Q: A tryptophan on one of the target's helices is the most distinctive residue of this site. What makes a nanobody better suited to the surface around it?

The target is a DUF4332 domain-containing protein from unclassified Chloroflexota, possibly just one domain of it: MEIVLELVKLSDLARLPGVMGIRARLYYAAGIDSVEKMAGSEPQALLRLTADFVGWTGFEGIPPLPKEVSSTIANARKLPKVVEW

The starting nanobody is: QVQLQESGGGLVQAGGSLRLSCAASEHIPGLVILGWFRQAPGKEREFVAAINWSGGSTYYADSVKGRFTISRDNAKRTQYLQMSSLKPEDTAVYYCAAYSVDLVTRNAEPSIYWGQGTQVTVSS

The two are predicted to dock like this:
């Protein structure tokens, strides 16, 4: 049940350009588990959260870069809302 | 004023188990991540485990994967660390932590809350 919900949320995030695989898992783990939450995020706060999460946990890869974060938020704001499964 | 309180530490033989608890004294606005760190004498504090507050996804340091399990009970404002197959190398003071941030406010600074620590001693 939790696994199915996780897959749905990761799939929602993956609609965003450049957010697949490791990146989707990073955002999901940091608590950004929907396009709607991404769209509502302040870029500097999200940048800090992801950097701190990677620093705390040693999560795979490097934290998202400032331009990557701001672009991802902007793209999320352009997507229409989707009814959750 | 938010306070985190650990419990459940103690002395245990190698191969044994312990369950640590950490309760928050009040609701933490913007809570995102709960976690555990540990510090052995003469060493730097190191990450042990984390759990996302909302979604419940978990992350572990390589040294504890498969032996430790983090969980939380949001209604009780409590997180847990189940430790199994304990080794002398796990001997440390264990600290719980909570990370909060307001993701919608411009220039919001995160807050990290720490517990006082609980001693875990694993004898050979």
């Amino acid at each position: 049940m939790e696994i199915v919900l996780e897959l749905v949320k990761l799939s929602d995030l993956a609609r965003l350009p450049g957010v697949m695989g490791i990146r989707a898992r990073l955002y999901y783990a940091a608590g950004i588990d929907s396009v709607e939450k991404m769209a509502g995020s302040e870029p500097q706060a999200l940048l800090r959260l992801t950097a701190d999460f990677v620093g705390w946990t040693g999560f795979e890869g490097i934290p998202p870069l400032p331009k990557e974060v701001s672009s991802t938020i902007a793209n999320a704001r352009k997507l229409p809302k989707v009814v959750e499964w | 004023q938010v306070q985190l309180q650990e419990s459940g530490g103690g002395l245990v033989q190698a191969g044994g188990s312990l369950r640590l608890s950490c309760a928050a004294s009040e609701h933490i606005p913007g809570l995102v991540i709960l976690g555990w760190f540990r510090q052995a004498p003469g060493k730097e504090r190191e990450f042990v485990a984390a759990i996302n507050w909302s979604g419940g996804s978990t992350y572990y340091a390589d040294s504890v994967k498969g032996r430790f399990t983090i969980s939380r009970d949001n209604a009780k404002r409590t997180q847990y660390l189940q430790m199994s197959s304990l080794k002398p190398e796990d001997t440390a003071v264990y600290y719980c932590a909570a990370y909060s941030v307001d993701l919608v406010t411009r220039n919001a600074e995160p807050s990290i809350y720490w517990g006082q620590g609980t001693q875990v001693t694993v004898s050979s």

A: Everything said here about binding, structures and outcomes alike, comes from computed predictions rather than measurements. At the start, that tryptophan, target Trp56, lies against binder Ile33, Phe37, Phe47, Tyr99 and Ile112. Numbering runs sequentially along each chain, without an antibody scheme. All mutations are in the binder, and each variant is built on the running best and compared with it.

Q: What happens with leucine in place of Ile33, a CDR1 residue touching target Phe53 and Trp56?

A: The variant ranks about the same, so the starting design stays. Leucine keeps target Phe53 but loses Trp56, suggesting that this particular contact is dispensable.

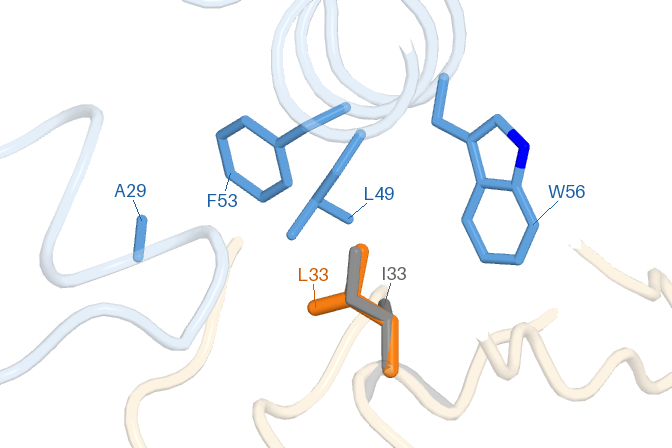
Leucine in place of Ile33 near target Phe53 and Trp56, with the old side chain gray, the new one orange and target residues blue. Here and below, any dashes link polar atoms that lie close in one sampled model; the text follows the consensus of the predictions, so the two can differ.

Q: What about arginine in place of Asn52, tyrosine in place of Leu103 and phenylalanine in place of Ile112? Asn52 hydrogen-bonds to the backbone of target Ala29, and Ile112 touches target Trp56. Leu103 rests on target Ala45 and Leu49 and makes a backbone-to-backbone hydrogen bond with Glu42.

A: That brings a large predicted loss, and no reliable binding arrangement emerges. All three replacements are bulkier, so crowding is plausible, but none can be singled out.

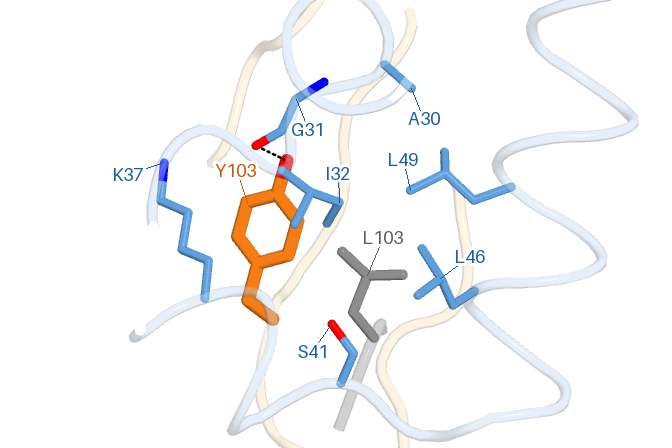
Tyrosine in place of Leu103, with target Ile32, Ser41 and Leu49.

Q: And valine in place of Ile33, leucine in place of Tyr99 and isoleucine in place of Val101? Ile33 meets target Phe53 and Trp56, while Val101 grazes target Ala45. Tyr99 lies against target Leu49, Asp52 and Trp56, hydrogen-bonding to the aspartate.

A: This variant ranks far worse and cannot be placed on the target with confidence. Losing tyrosine's ring and hydroxyl may be responsible, though the other mutations could contribute.

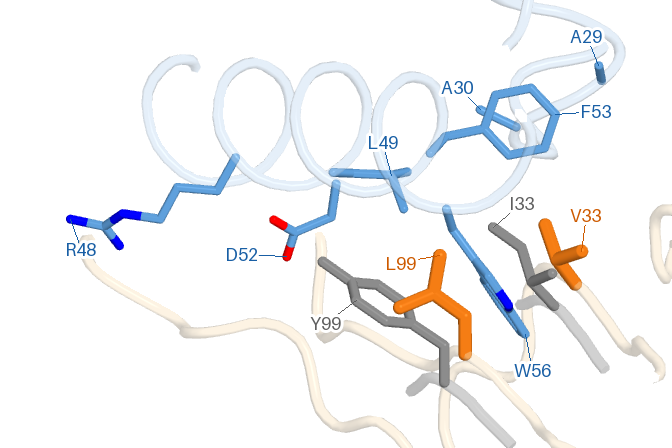
Leucine in place of Tyr99 and valine in place of Ile33, with target Asp52, Phe53 and Trp56.

Q: How about leucine in place of Ala50 and glycine in place of Val104? Ala50, in CDR2, has no steady contact, and Val104, in CDR3, brushes target Gly40 and Glu42.

A: Computed binding goes up, and both mutations enter the running best. Leu50 reaches target Phe53, while Gly104 remains marginal. Leucine may fill space beside the aromatic ring, although the pair shares the credit.

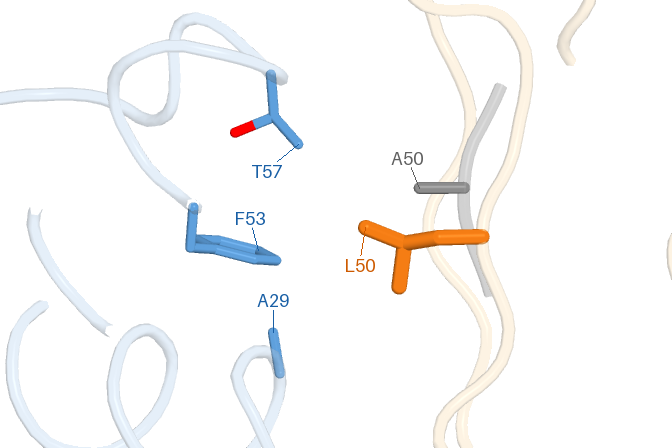
Leucine in place of Ala50, with target Ala29, Phe53 and Thr57.

Q: What does proline do in place of Arg106, which leans on target Glu42 from CDR3?

A: The ranking holds steady, and arginine stays. Proline touches the same glutamate, so a positive charge seems unnecessary here.

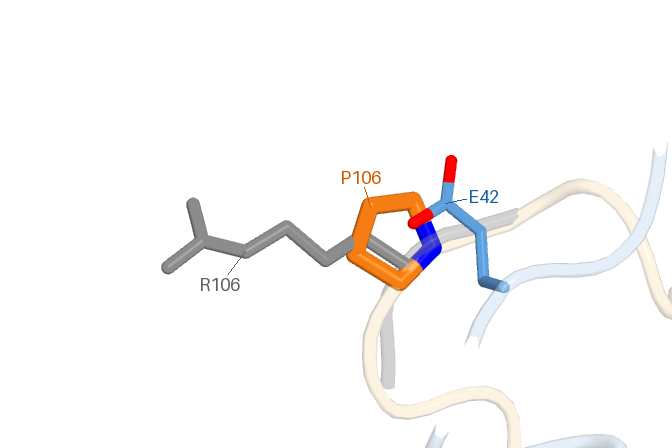
Proline in place of Arg106, with target Glu42.

Q: Suppose proline in place of Arg106 comes with asparagine in place of Leu31 and valine in place of Thr105? Arg106 meets target Glu42, Leu31 has no consistent partner, and Thr105 skims target Glu42 and Ala45.

A: The result is about level, and none is kept. Asn31 hydrogen-bonds to the backbone of target Ala30, while the other two positions keep their contacts. Binder Ile33 and Ser57 gain interactions, but binder Val32 leaves target Leu49, so the changes may offset one another.

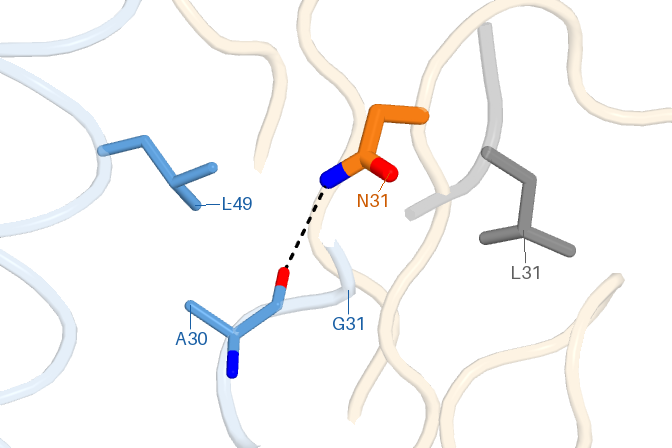
Asparagine in place of Leu31 near target Ala30 and Gly31, with the old binder laid onto the new pose.

Q: And threonine in place of Gly55, a CDR2 residue that scarcely reaches target Asp33?

A: Predicted binding is essentially unchanged, so glycine remains. Threonine settles against target Asp33, but that contact apparently adds little in this design.

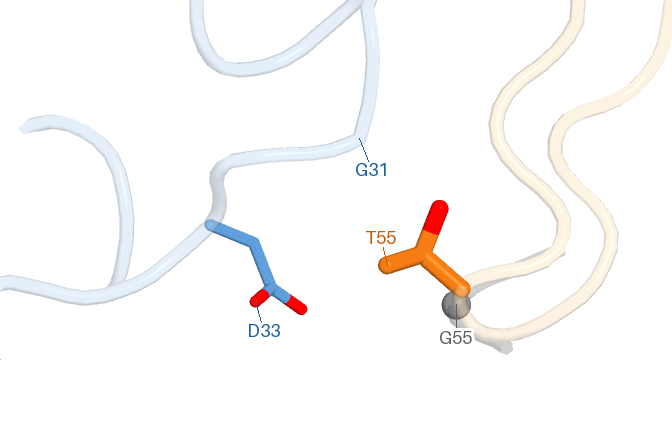
Threonine in place of Gly55, with target Gly31 and Asp33.

Q: What about aspartate in place of Ser57, methionine in place of Leu103 and tyrosine in place of Arg106? The old residues meet the target at Tyr28, at Glu42, Ala45 and Leu49, and at Glu42, respectively.

A: The variant is inferior by the score. The binder shifts, Met103 moves to target Arg77, and Asp57 and Tyr106 make only glancing contact. Binder Glu109 also loses its salt bridge to target Arg48. Leu103 may help position CDR3, but its effect is not isolated.

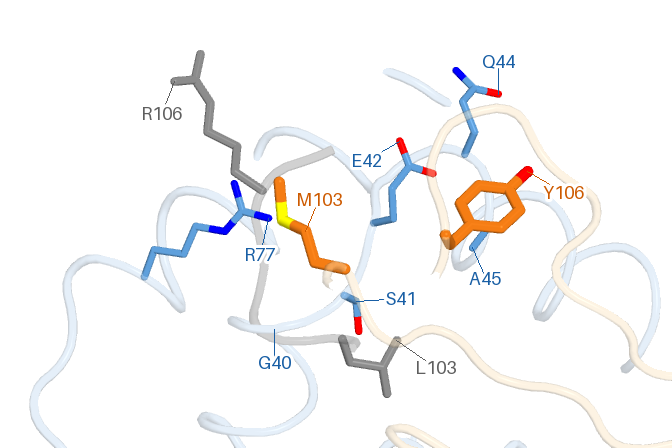
Methionine in place of Leu103 and tyrosine in place of Arg106 near target Glu42 and Arg77, with the old binder laid onto the new pose.

Q: What comes of combining asparagine in place of Leu31, threonine in place of Gly55 and isoleucine in place of Val101? Leu31 lacks a steady contact, and the other two just brush target Asp33 and Ala45, respectively.

A: It gives a predicted gain, and all three are carried forward. Asn31 bonds to the backbone of target Ala30, Thr55 meets target Asp33, and Ile101 lies across target Ala45, Arg48 and Leu49. Binder Val32 loses its contact, and binder Asn52 its hydrogen bond. Isoleucine's extra carbon plausibly improves packing on the helix, though the gain may need the combination.

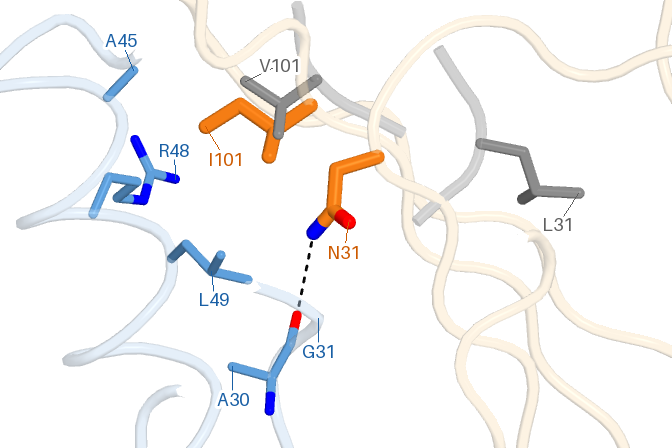
Isoleucine in place of Val101 and asparagine in place of Leu31, with target Ala30, Ala45, Arg48 and Leu49.

Q: How does phenylalanine fare in place of Tyr59, which touches target Phe53, Thr57 and Phe59?

A: It roughly ties with the running best and is not adopted. The ring loses target Phe53 but keeps the other two, suggesting that the hydroxyl contributes little.

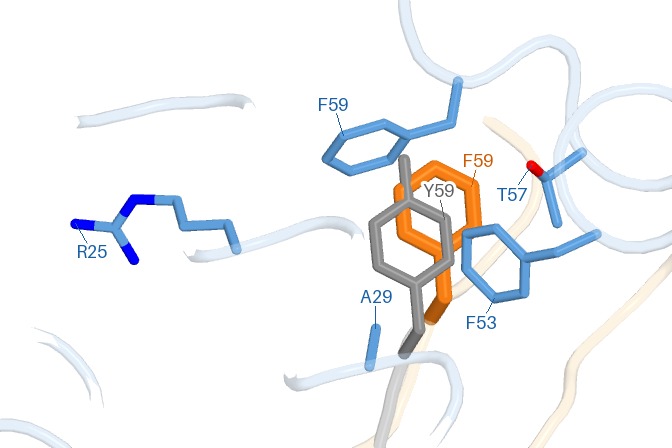
Phenylalanine in place of binder Tyr59, with target Phe53, Thr57 and Phe59.

Q: And tyrosine in place of Ser57, which touches target Tyr28 and hydrogen-bonds to its backbone?

A: There is no clear predicted change, so serine stays. Tyrosine covers target Tyr28 and Ala29 without the hydrogen bond, perhaps an even trade.

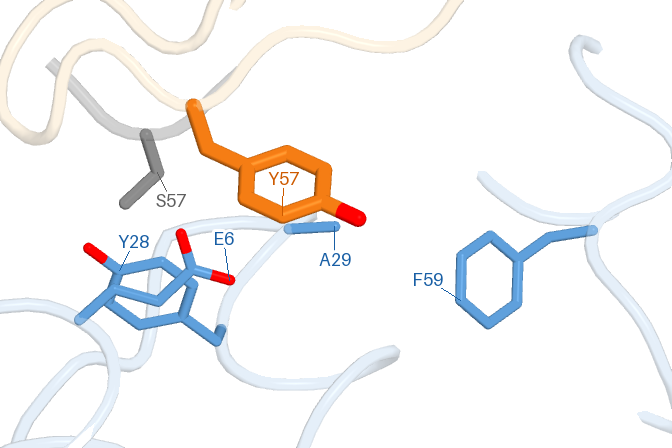
Tyrosine in place of Ser57, with target Tyr28 and Ala29.

Q: What about leucine in place of Gly104, at the fringe of target Gly40 and Glu42?

A: The two designs rank alike, and glycine is retained. Leucine hardly reaches those residues either, so this position seems to offer little for a side chain to grip.

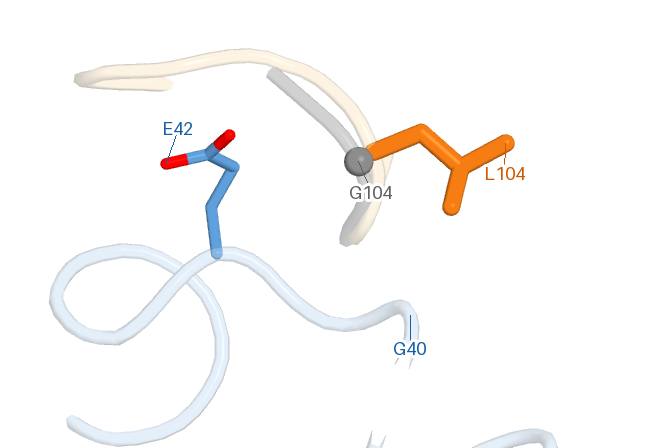
Leucine in place of Gly104, with target Gly40 and Glu42.

Q: And valine in place of Pro110, which rests against target Arg48?

A: Computed binding stays about where it is, and proline remains. Valine keeps the contact, while binder Glu109 loses its salt bridge to that arginine, hinting that the bridge is not critical.

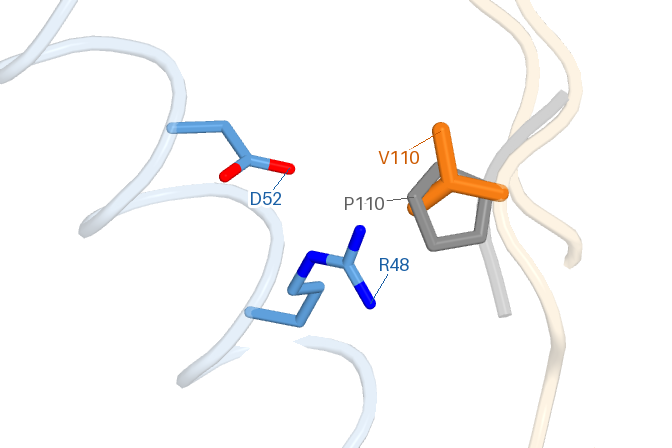
Valine in place of Pro110, with target Arg48 and Asp52.

Q: What happens with asparagine in place of Leu103 and tyrosine in place of Pro110? Leu103 now touches target Ser41, Ala45 and Leu49 and bonds to the Glu42 backbone, while Pro110 meets target Arg48.

A: Computed binding goes down sharply. In a shifted pose, Asn103 sits by target Lys37. Tyr110 spreads over target Ala45, Arg48, Leu49 and Asp52, hydrogen-bonding to the last. A polar residue probably suits leucine's hydrophobic patch poorly, though tyrosine could also displace the loop.

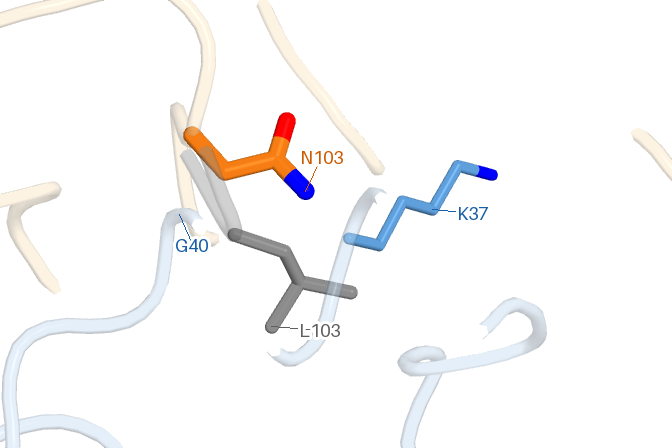
Asparagine in place of Leu103 near target Lys37 and Gly40, with the old binder laid onto the new pose.

Q: How about threonine in place of Asn52, which now rests on target Gly31?

A: This variant is superior by the score and becomes the running best. Thr52 touches target Ala29 and hydrogen-bonds to its backbone. Binder Asn31, Leu50 and Thr55 gain contacts with target Lys37, Thr57 and Tyr28, respectively, while binder Ile33 and Ser57 give up some packing. A compact side chain bearing both hydroxyl and methyl groups likely seats CDR2 better.

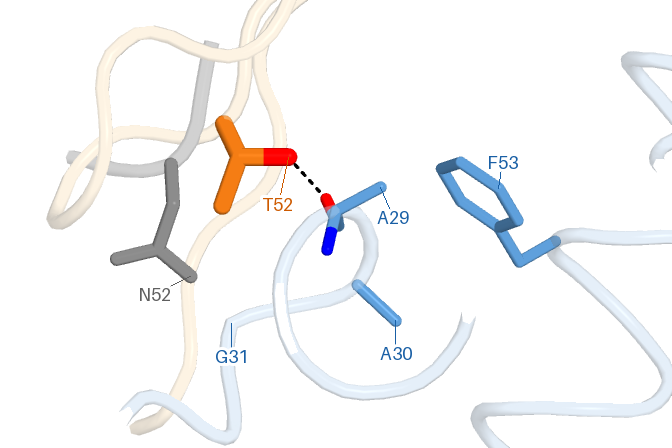
Threonine in place of Asn52, with target Ala29 and Gly31.

Q: And aspartate in place of Ser54 with serine in place of Thr55? Ser54 grazes target Gly31, Asp33 and Lys37, and Thr55 lies against target Tyr28 and Asp33.

A: The pair ranks worse. Asp54 forms a salt bridge with target Lys37, but Ser55 only skims target Lys9 and Asp33, and binder Thr52 loses its hydrogen bond. The new charge pair may not repay the lost fit, although the mutations cannot be separated.

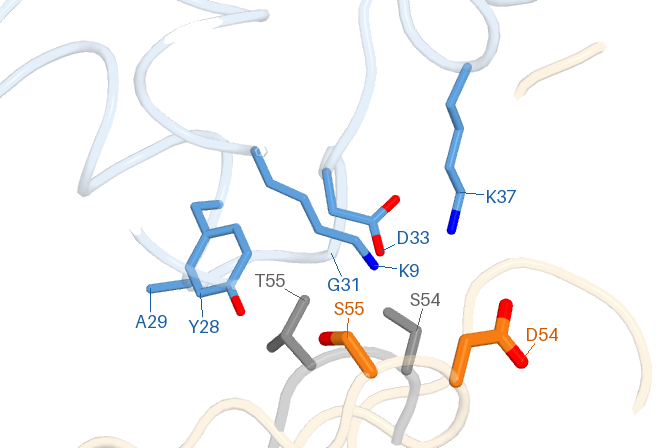
Serine in place of Thr55 and aspartate in place of Ser54, with target Tyr28, Asp33 and Lys37.

Q: What does glycine alone do in place of Thr55, the neighbor of target Tyr28 and Asp33?

A: It brings a predicted loss, so threonine stays. Glycine makes only faint contact with target Lys9 and Asp33, and binder Thr52 slips from target Ala29 to Gly31. Since adding Thr55 is neutral in the earlier design, its value seems to depend on its surroundings, possibly on Thr52.

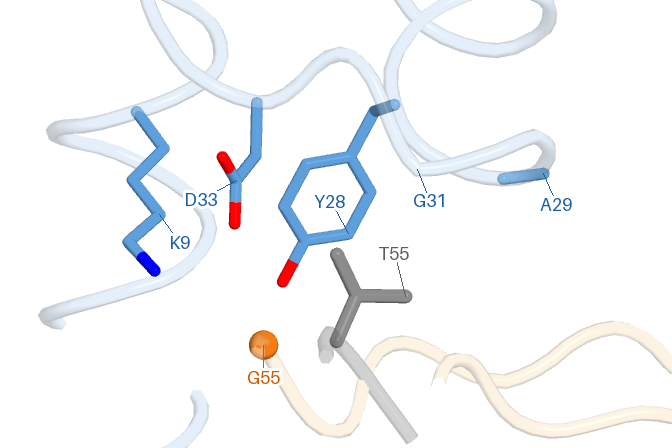
Glycine in place of Thr55, with target Tyr28, Ala29 and Asp33.

Q: What about phenylalanine in place of Tyr99 and lysine in place of Leu103? Tyr99 meets target Leu49, Asp52 and Trp56. Leu103 sits among target Ile32, Ser41, Ala45 and Leu49, with its backbone bond to Glu42.

A: The variant is far inferior by the score and is set aside. The binder shifts, Phe99 keeps target Leu49 and Trp56 but loses the Asp52 hydrogen bond, and Lys103 touches only target Glu42. Both the missing hydroxyl and a charge at a hydrophobic position are plausible causes.

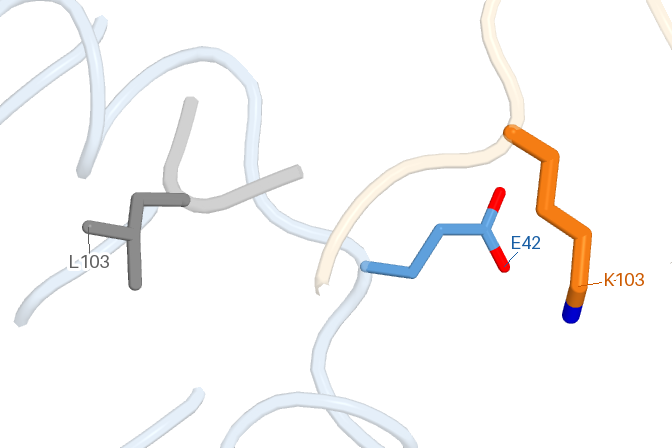
Lysine in place of Leu103 near target Glu42, with the old binder laid onto the new pose.

Q: Which design is best overall?

A: The one carrying Asn31, Leu50, Thr52, Thr55, Ile101 and Gly104, which ranks far better than the start and has a confidently predicted interface. Its sequence is: QVQLQESGGGLVQAGGSLRLSCAASEHIPGNVILGWFRQAPGKEREFVALITWSTGSTYYADSVKGRFTISRDNAKRTQYLQMSSLKPEDTAVYYCAAYSIDLGTRNAEPSIYWGQGTQVTVSS

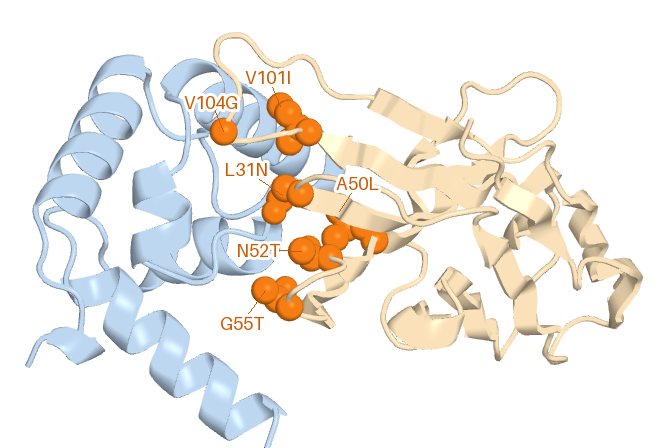
The final complex, with the target pale blue, the binder pale orange and side chains that differ from the start as orange spheres.

Q: What does this target want from a binder?

A: The predictions favor hydrophobic cover for its helices. Binder Ile33, Phe37, Phe47 and Tyr99 surround target Trp56, while binder Leu50 and an aromatic ring at 59 cover the patch around target Phe53 and Thr57. Aliphatic binder Ile101 and Leu103 lie over target Ala45 and Leu49.

They also favor compact polar residues along the target's stretch from Tyr28 to Asp33: threonine at binder position 52, threonine at 55 alongside it and, less certainly, asparagine at 31. Binder positions 57, 104, 106 and 110 each tolerate a single substitution without predicted benefit.

The predictions argue against shrinking Thr55 once Thr52 is present, and against replacing binder Tyr99 or Leu103. Every variant changing either of those two ranks worse, though always with other mutations present. An added salt bridge or a larger contact patch is not expected to help if the rest of the interface is unseated.